A nanobody on a helical face of a TIGR02301 family protein, one substitution at a time

The target is a TIGR02301 family protein from Hyphomicrobiales, and the sequence used here may be only one domain of it. The binder is a nanobody, a single antibody domain that reaches its target mainly through three loops, CDR1, CDR2 and CDR3. Every structure and every ranking below comes from computation; no one has measured binding. Residues are numbered sequentially along each chain.

Target sequence: MLRMAEVLGSLHYLRNLCGETSSEWRDRMDAIIAAENPDETERLRLVSSFNHGYRAFSDNYLRCTPSALAAIDRYMKEGESLSNEIISRYGN

Starting nanobody: QVQLQESGGGLVQPGGSLRLSCAASGDTSNIFEHGWYRQSPGKQRELVATIMPDGYALHVYSVKGRFTISRENAKNAWYLQMNSLKPEDTGVYYCHAEDKSDVDSWGQGTQVTVSS

Computed backbone of the complex, before any changes:
């Protein structure tokens, strides 16, 4: 779950850098928090992981470059893989 | 270096409101995360609220619905609107900034006292 939050945070920064400014990835994180209904310690940890992923690219990715687009592609694939793994766990 | 200055603290009755302000000066171009912390008598300093560059705010449960953090990027300032104040909110409130390299800056603190 923490890695998923971090991936969504990285996508939030990169997708806003290379596309329409939106809150879509924040909204996805908030929906996950609502579904998981964590205590405050876990909520703060999830949000911190999201913000860490968001920060990780803010220093070195100031414009939408080919490198930023490649990072988006990698994180989109990782997010899909993590989502599938989470669904499989809960489906057992 | 970043310098932070709080204002807006004071004495208020239960149920009242205060608005804290934090102004940043110096080399503010790298500030990333803005926040407010508080320290009650006999306790450790604790998080109250944070706000990120995209405007996302996080409030701890004890203040959620009563306090609102906000930021005004053009003025290098952020605020804490405190409504429905309780005696438990009494303490020294510190503004906080973290830059993109995880370097923390702190204000000197402003006293908030909620008492009848």
């Amino acid at each position: 779950m923490l890695r998923m939050a971090e991936v969504l945070g990285s996508l939030h920064y990169l997708r806003n850098l290379c596309g329409e400014t939106s809150s879509e990835w924040r909204d996805r994180m908030d929906a996950i928090i609502a579904a998981e209904n964590p205590d405050e310690t876990e909520r703060l940890r999830l949000v911190s992981s999201f913000n860490h992923g968001y920060r990780a690219f803010s220093d070195n990715y100031l414009r939408c470059t080919p490198s930023a687009l490649a990072a988006i592609d990698r994180y989109m694939k990782e997010g899909e893989s993590l989502s599938n793994e989470i669904i499989s766990r809960y489906g057992n | 270096q970043v310098q932070l200055q709080e204002s807006g603290g004071g004495l208020v009755q239960p149920g009242g409101s205060l608005r804290l302000s934090c102004a940043a000066s110096g080399d503010t171009s790298n500030i990333f995360e803005h926040g407010w912390y508080r320290q009650s008598p006999g306790k450790q300093r604790e998080l109250v609220a944070t706000i990120m560059p995209d405007g996302y705010a996080l409030h701890v449960y004890s203040v959620k619905g009563r306090f609102t953090i906000s930021r005004e990027n053009a003025k290098n300032a952020w605020y804490l609107q405190m409504n429905s104040l309780k005696p438990e909110d009494t303490g020294v409130y510190y503004c906080h900034a973290e830059d993109k390299s995880d370097v923390d800056s702190w204000g000197q603190g402003t006293q908030v006292t909620v008492s009848s």

The starting design lies across target helices, with CDR2 making most of the modelled contacts. The binder's M52 rests on the target's N51 and Y54, and its L58 on L44 and V47. D54 forms a salt bridge with the target's R26 and a hydrogen bond with H12, while Y56 covers R26 and hydrogen-bonds to D30. The backbone of H59 bonds to R43, and Y61, a framework residue, engages E40 and R43. From CDR1, F32 lies against Y54 and R55. CDR3 brings acids to R55, through E98 and D102, and sets K100 against D59. One awkward spot is the binder's K64, which sits near the target's R43, positive beside positive. This design is the first baseline.

The first variant carries D54N and D102N. In the baseline, D54 pairs with the target's R26, bonds to H12 and touches Y54, while D102 pairs with R55. The variant is inferior by the score, so the baseline stands. The model places neither asparagine reliably. Asparagine has no charge and cannot form a salt bridge, so lost attraction to an arginine is a plausible cause, but the pair does not show which position matters.

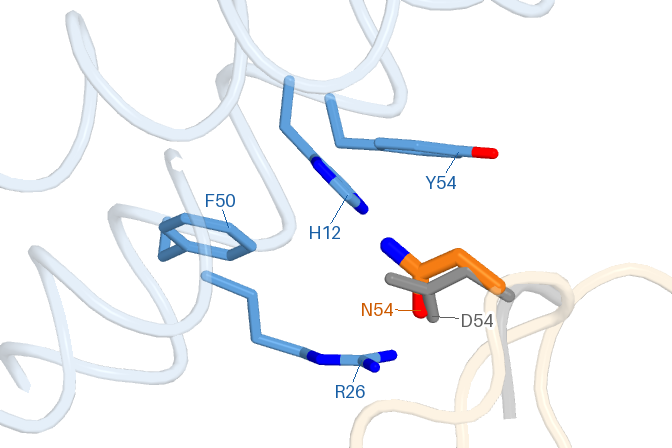
D54N beside the target's H12, R26, F50 and Y54, with the old side chain in gray, the new one in orange and the target in blue. In every panel, a dashed line is a polar contact in that particular model; a bond that most other predictions lack is treated as absent in the text.

Next come F32Y and L58Y. F32 lies on the target's Y54 and R55, and L58 on L44 and V47. By the score this variant is inferior, and the baseline is kept. The positions of the new tyrosines are uncertain. Tyrosine is much larger than leucine, so crowding near L44 and V47 may contribute, though F32Y could equally be responsible.

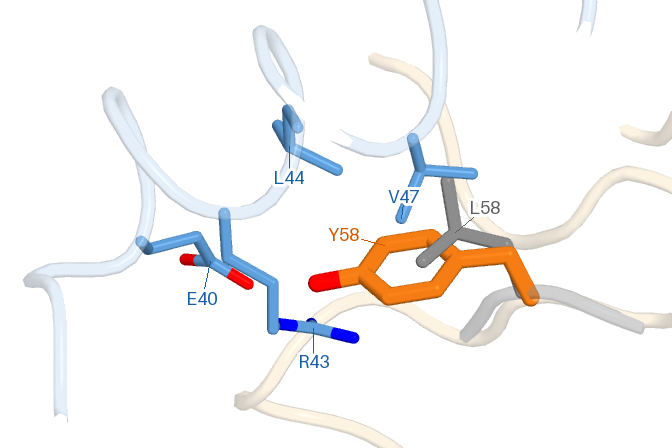
L58Y laid onto the earlier design's pose, near the target's E40, R43, L44 and V47.

Another variant combines M52T and L58N, replacing the methionine that covers the target's N51 and Y54 and the leucine that covers L44 and V47. It is inferior by the score and is not carried forward. No dependable placement is available for either new residue. Both substitutions swap a nonpolar side chain for a smaller polar one, so weaker nonpolar contact is a reasonable guess, without a verdict on either alone.

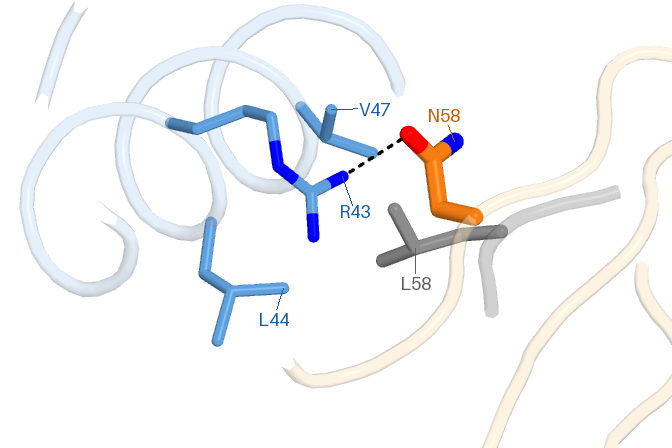
L58N near the target's R43, L44 and V47.

D54E and Y56W are tried together. D54 holds the target's R26 and H12, and Y56 covers R26 while hydrogen-bonding to D30. The baseline survives, because the variant is inferior by the score. Its new side chains cannot be placed with confidence. Glutamate keeps the negative charge, so charge alone is unlikely to explain the result; both new residues are larger than the old ones, and poor fit is one possibility.

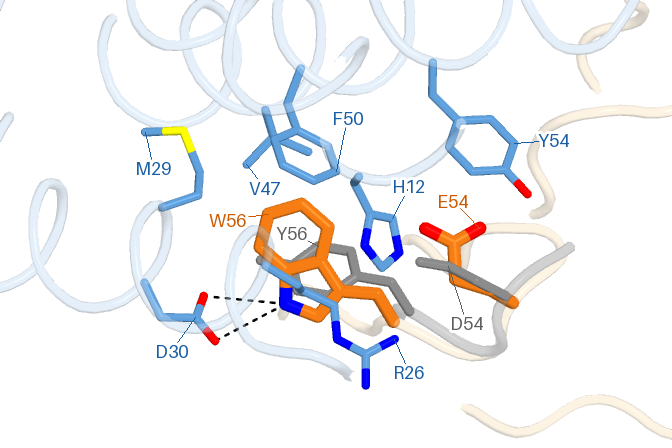
Y56W and D54E near the target's H12, R26, M29, D30, V47, F50 and Y54.

The next variant pairs H34S with L58N. H34 has no steady contact with the target, whereas L58 covers L44 and V47. By the score, the variant is level with the baseline, which therefore stays. N58 keeps its contact with the target's V47, gives up L44 and hydrogen-bonds to R43; the binder's K64 also no longer crowds R43. These gains may offset the lost nonpolar contact. L58N can thus be tolerated in this pairing, which casts more suspicion on M52T in the earlier M52T and L58N variant, without proving it.

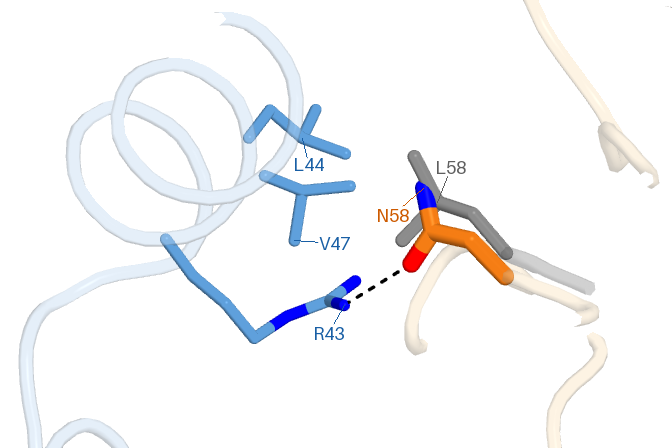
L58N near the target's R43, L44 and V47, from the variant that also carries H34S.

E33D and M52V follow. E33 makes only slight contact with the target's R55, and M52 covers N51 and Y54. The variant proves inferior by the score, leaving the baseline unchanged. Neither new residue has a reliable modelled position. Valine is smaller than methionine and may cover less of N51 and Y54, but the effect of E33D is not separated out.

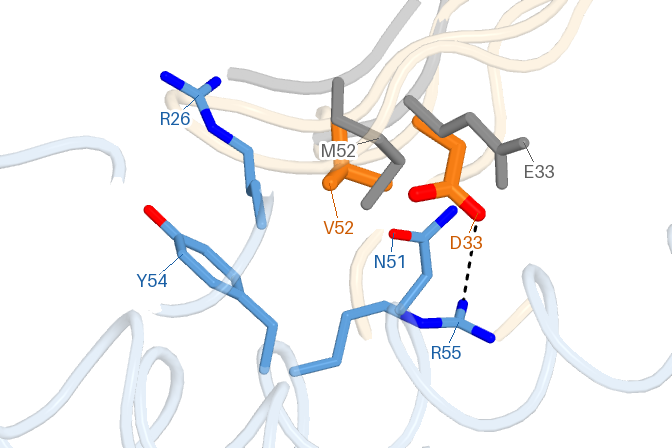
M52V and E33D near the target's R26, N51, Y54 and R55.

In CDR3, D99T and D102E are made together. D99 only grazes the target's R55, while D102 forms a salt bridge with it. This variant is superior by the score and becomes the new baseline, with T99 and E102 carried forward. T99 still grazes R55. E102 keeps the salt bridge and also lies against the arginine, perhaps because glutamate is longer than aspartate. The two substitutions cannot be credited separately.

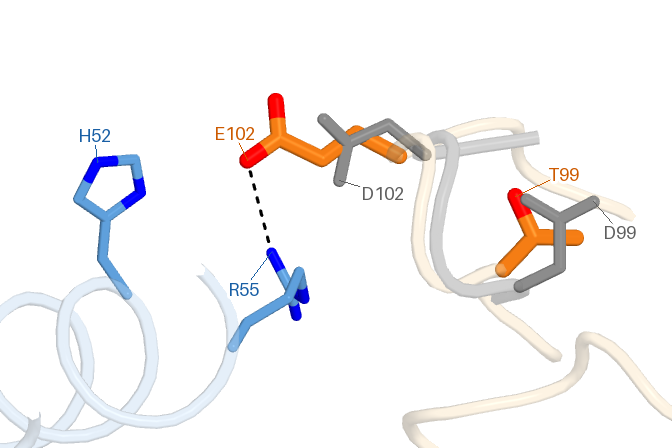
D102E and D99T near the target's H52 and R55.

From this baseline, Y56H and L58V are introduced. Y56 covers the target's R26 and hydrogen-bonds to D30; L58 covers L44 and V47. The variant is superior by the score, so both substitutions join the baseline. H56 still covers R26 but loses the bond to D30, and V58 keeps V47 but not L44. Elsewhere, F32 and K100 reach the target's S58, P53 touches Y54, and K64 no longer sits close to R43. Less repulsion there might help, but the contacts do not settle the matter, and neither substitution is tested alone.

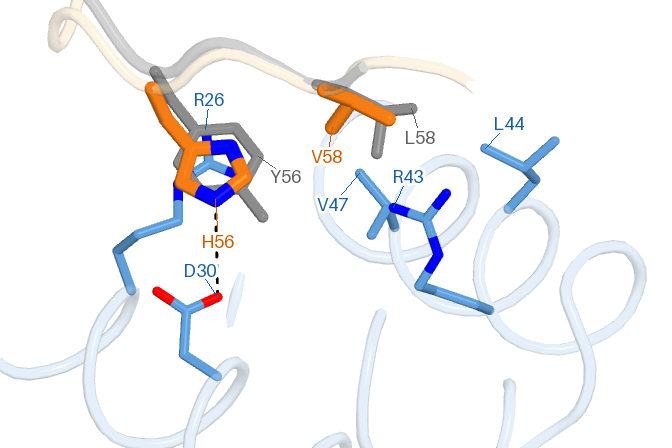
Y56H and L58V near the target's R26, D30, R43, L44 and V47.

F32L and P53I now go in together. F32 covers the target's Y54, R55 and S58, and P53 touches Y54. Far inferior by the score, the variant is set aside. The model does not settle on positions for L32 or I53. Leucine lacks phenylalanine's aromatic ring, which may matter beside Y54 and R55, but P53I is a second possible cause.

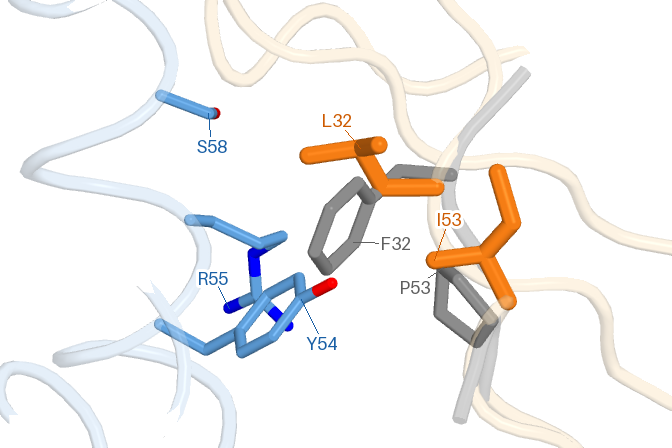
F32L and P53I near the target's Y54, R55 and S58.

Another variant joins F32L to V103R. F32 has the same three target neighbors, Y54, R55 and S58, and V103 has no steady contact. The score again puts the variant far inferior, and the baseline remains. Both new side chains lack a trustworthy placement. Loss of the ring is a candidate cause; so is the new positive charge of R103 on a binder that faces target arginines.

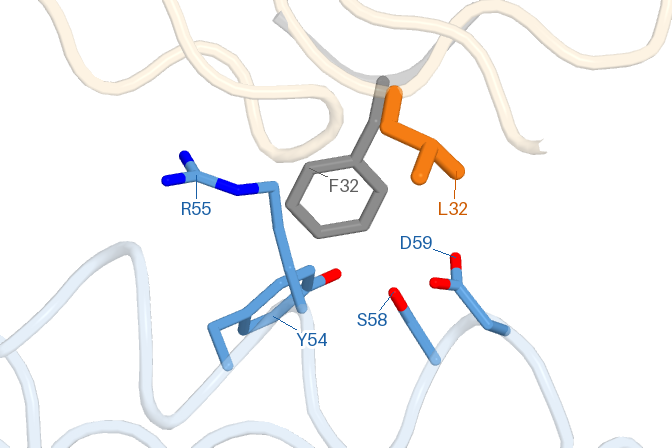
F32L near the target's Y54, R55, S58 and D59, from the variant that also carries V103R.

F32L is then combined with M52W. Here F32 covers Y54, R55 and S58, while M52 covers N51 and Y54. This variant, too, is far inferior by the score and goes no further. Neither L32 nor W52 is confidently placed. The tryptophan adds an aromatic ring at 52, yet it evidently does not make up for whatever is lost.

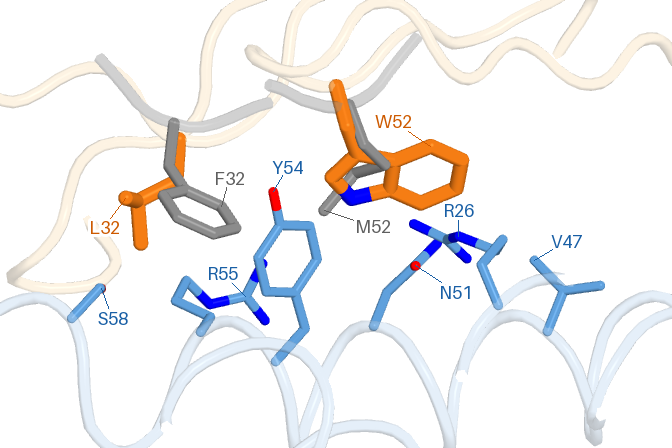
M52W and F32L laid onto the earlier design's pose, near the target's R26, V47, N51, Y54, R55 and S58.

In the variant with F32L and A57T, F32 again starts against Y54, R55 and S58, and A57 touches nothing steadily. By the score it is far inferior, so the baseline holds. The modelled positions of both new residues are unreliable. Since A57 has no steady contact to lose, F32L is the likelier culprit, though this pair cannot prove it.

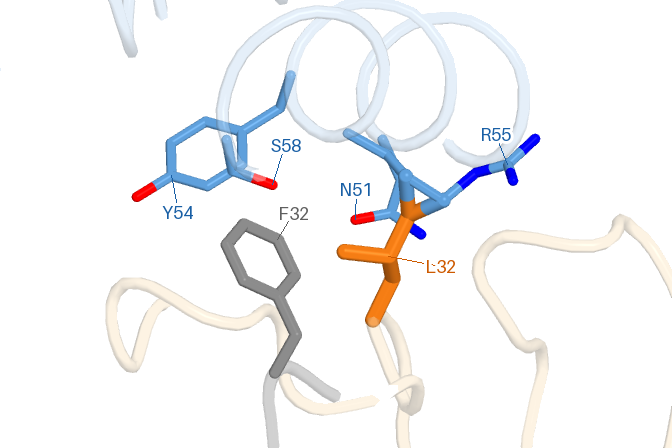
F32L near the target's N51, Y54, R55 and S58, from the variant that also carries A57T.

F32L is next made alone, removing the phenylalanine from Y54, R55 and S58. The variant is far inferior by the score, and F32 stays in the baseline. L32 has no dependable pose, but the substitution is now isolated: it is enough by itself to cause a large predicted loss. Leucine is nonpolar too, so the missing aromatic ring is the likely reason.

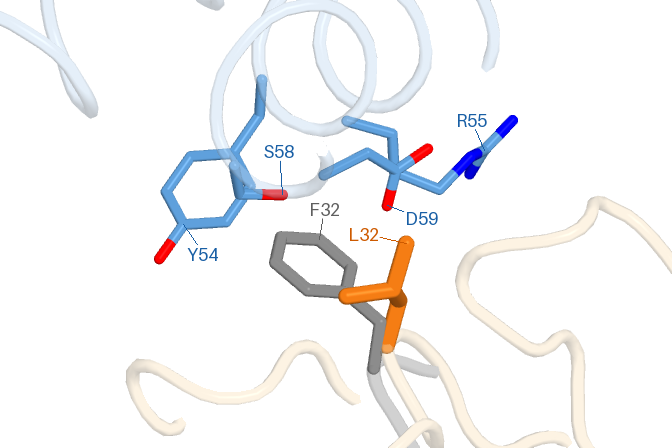
F32L alone, near the target's Y54, R55, S58 and D59.

M52W and A57T come next, with F32 intact. M52 covers the target's N51 and Y54; A57 has no steady contact. The variant is on a par with the baseline by the score, and the baseline is retained. W52 lies on V47 and N51 rather than Y54, T57 still touches nothing steadily, and F32 loses S58. Tryptophan's large nonpolar surface may compensate for the contacts given up.

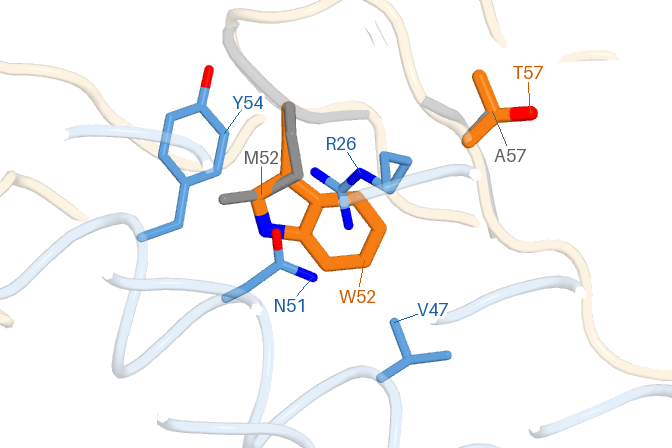
M52W and A57T near the target's R26, V47, N51 and Y54.

P53I is now tested alone, at a position where proline touches the target's Y54. It is inferior by the score, so proline stays. I53 still touches Y54, and F32 gains N51, but E33 loses a salt bridge with R55 and D54 loses its packing against H12. Those losses around charged and polar groups may outweigh the gains, although the contacts do not make the cause certain.

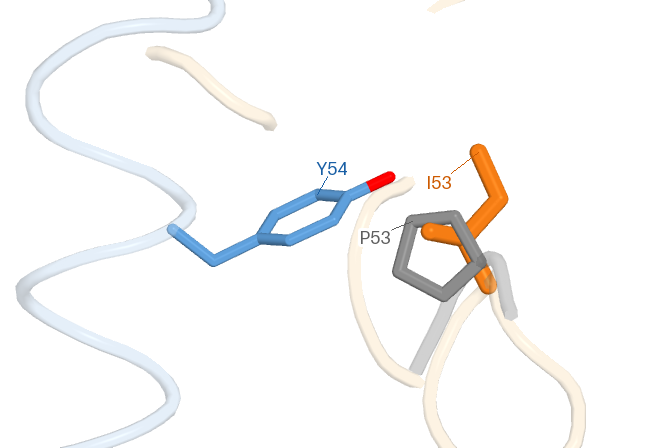
P53I beside the target's Y54.

The next variant makes E102G alone. In the baseline, E102 lies against the target's R55 and forms a salt bridge with it. By the score the variant is far superior, and G102 enters the baseline. Glycine only grazes R55, and E33 also loses its salt bridge there. In exchange, E98 now lies against R55 while keeping its own salt bridge, and the backbone of K100 hydrogen-bonds to R55. Glycine's small size may give these neighbors room to approach.

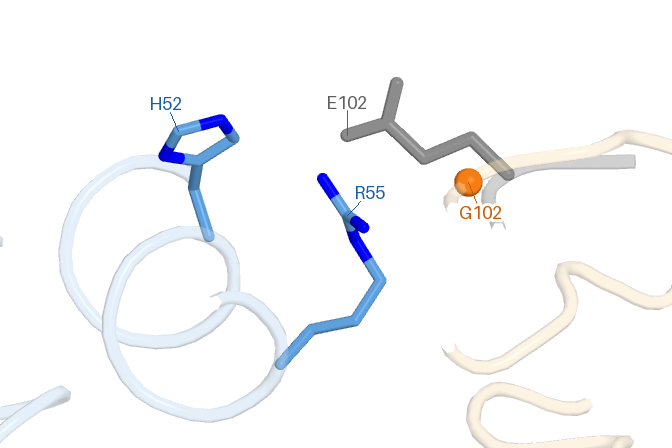
E102G near the target's H52 and R55.

That variant is the overall best: the starting design with Y56H, L58V, D99T and D102G. It is far superior to the start by the score, and its predicted interface is moderately confident.

Best design: QVQLQESGGGLVQPGGSLRLSCAASGDTSNIFEHGWYRQSPGKQRELVATIMPDGHAVHVYSVKGRFTISRENAKNAWYLQMNSLKPEDTGVYYCHAETKSGVDSWGQGTQVTVSS

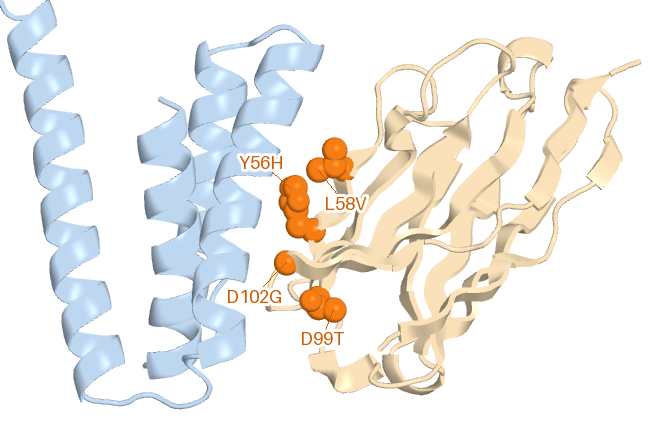
The whole complex, with the target in pale blue, the binder in pale orange and the side chains that differ from the start as orange spheres.

What does this target want from a binder? The predictions most clearly favor an aromatic residue at 32, against the target's Y54 and R55. Leucine there is a large loss by itself, and tyrosine, tried only alongside L58Y, is unproven. At 52 they favor a sizeable nonpolar side chain: methionine serves, tryptophan is tolerated beside A57T, and the smaller threonine and valine appear only in inferior pairs. Proline is preferred to isoleucine at 53.

The target's R26 and R55 call for acids. D54 answers R26, and both its asparagine and glutamate replacements occur in inferior pairs, so keeping aspartate is prudent rather than proven. E98 answers R55. An acid at 102 is not needed as well, since glycine does far better there in the later baseline; more charge near an arginine is not automatically an improvement.

Near the target's V47, a compact side chain at 58 seems suitable. Valine is part of a superior pair, asparagine is tolerated in one pairing, and bulky tyrosine is a risk. Histidine at 56 shares valine's uncertain credit, while tryptophan there belongs to an inferior pair. H59 and Y61 hold R43 and E40 throughout, but neither is varied, so their importance is inferred from contacts alone. A sensible next design would keep F32, M52, P53, D54, E98 and G102, and avoid adding bulk at 58 or positive charge near the target's arginines.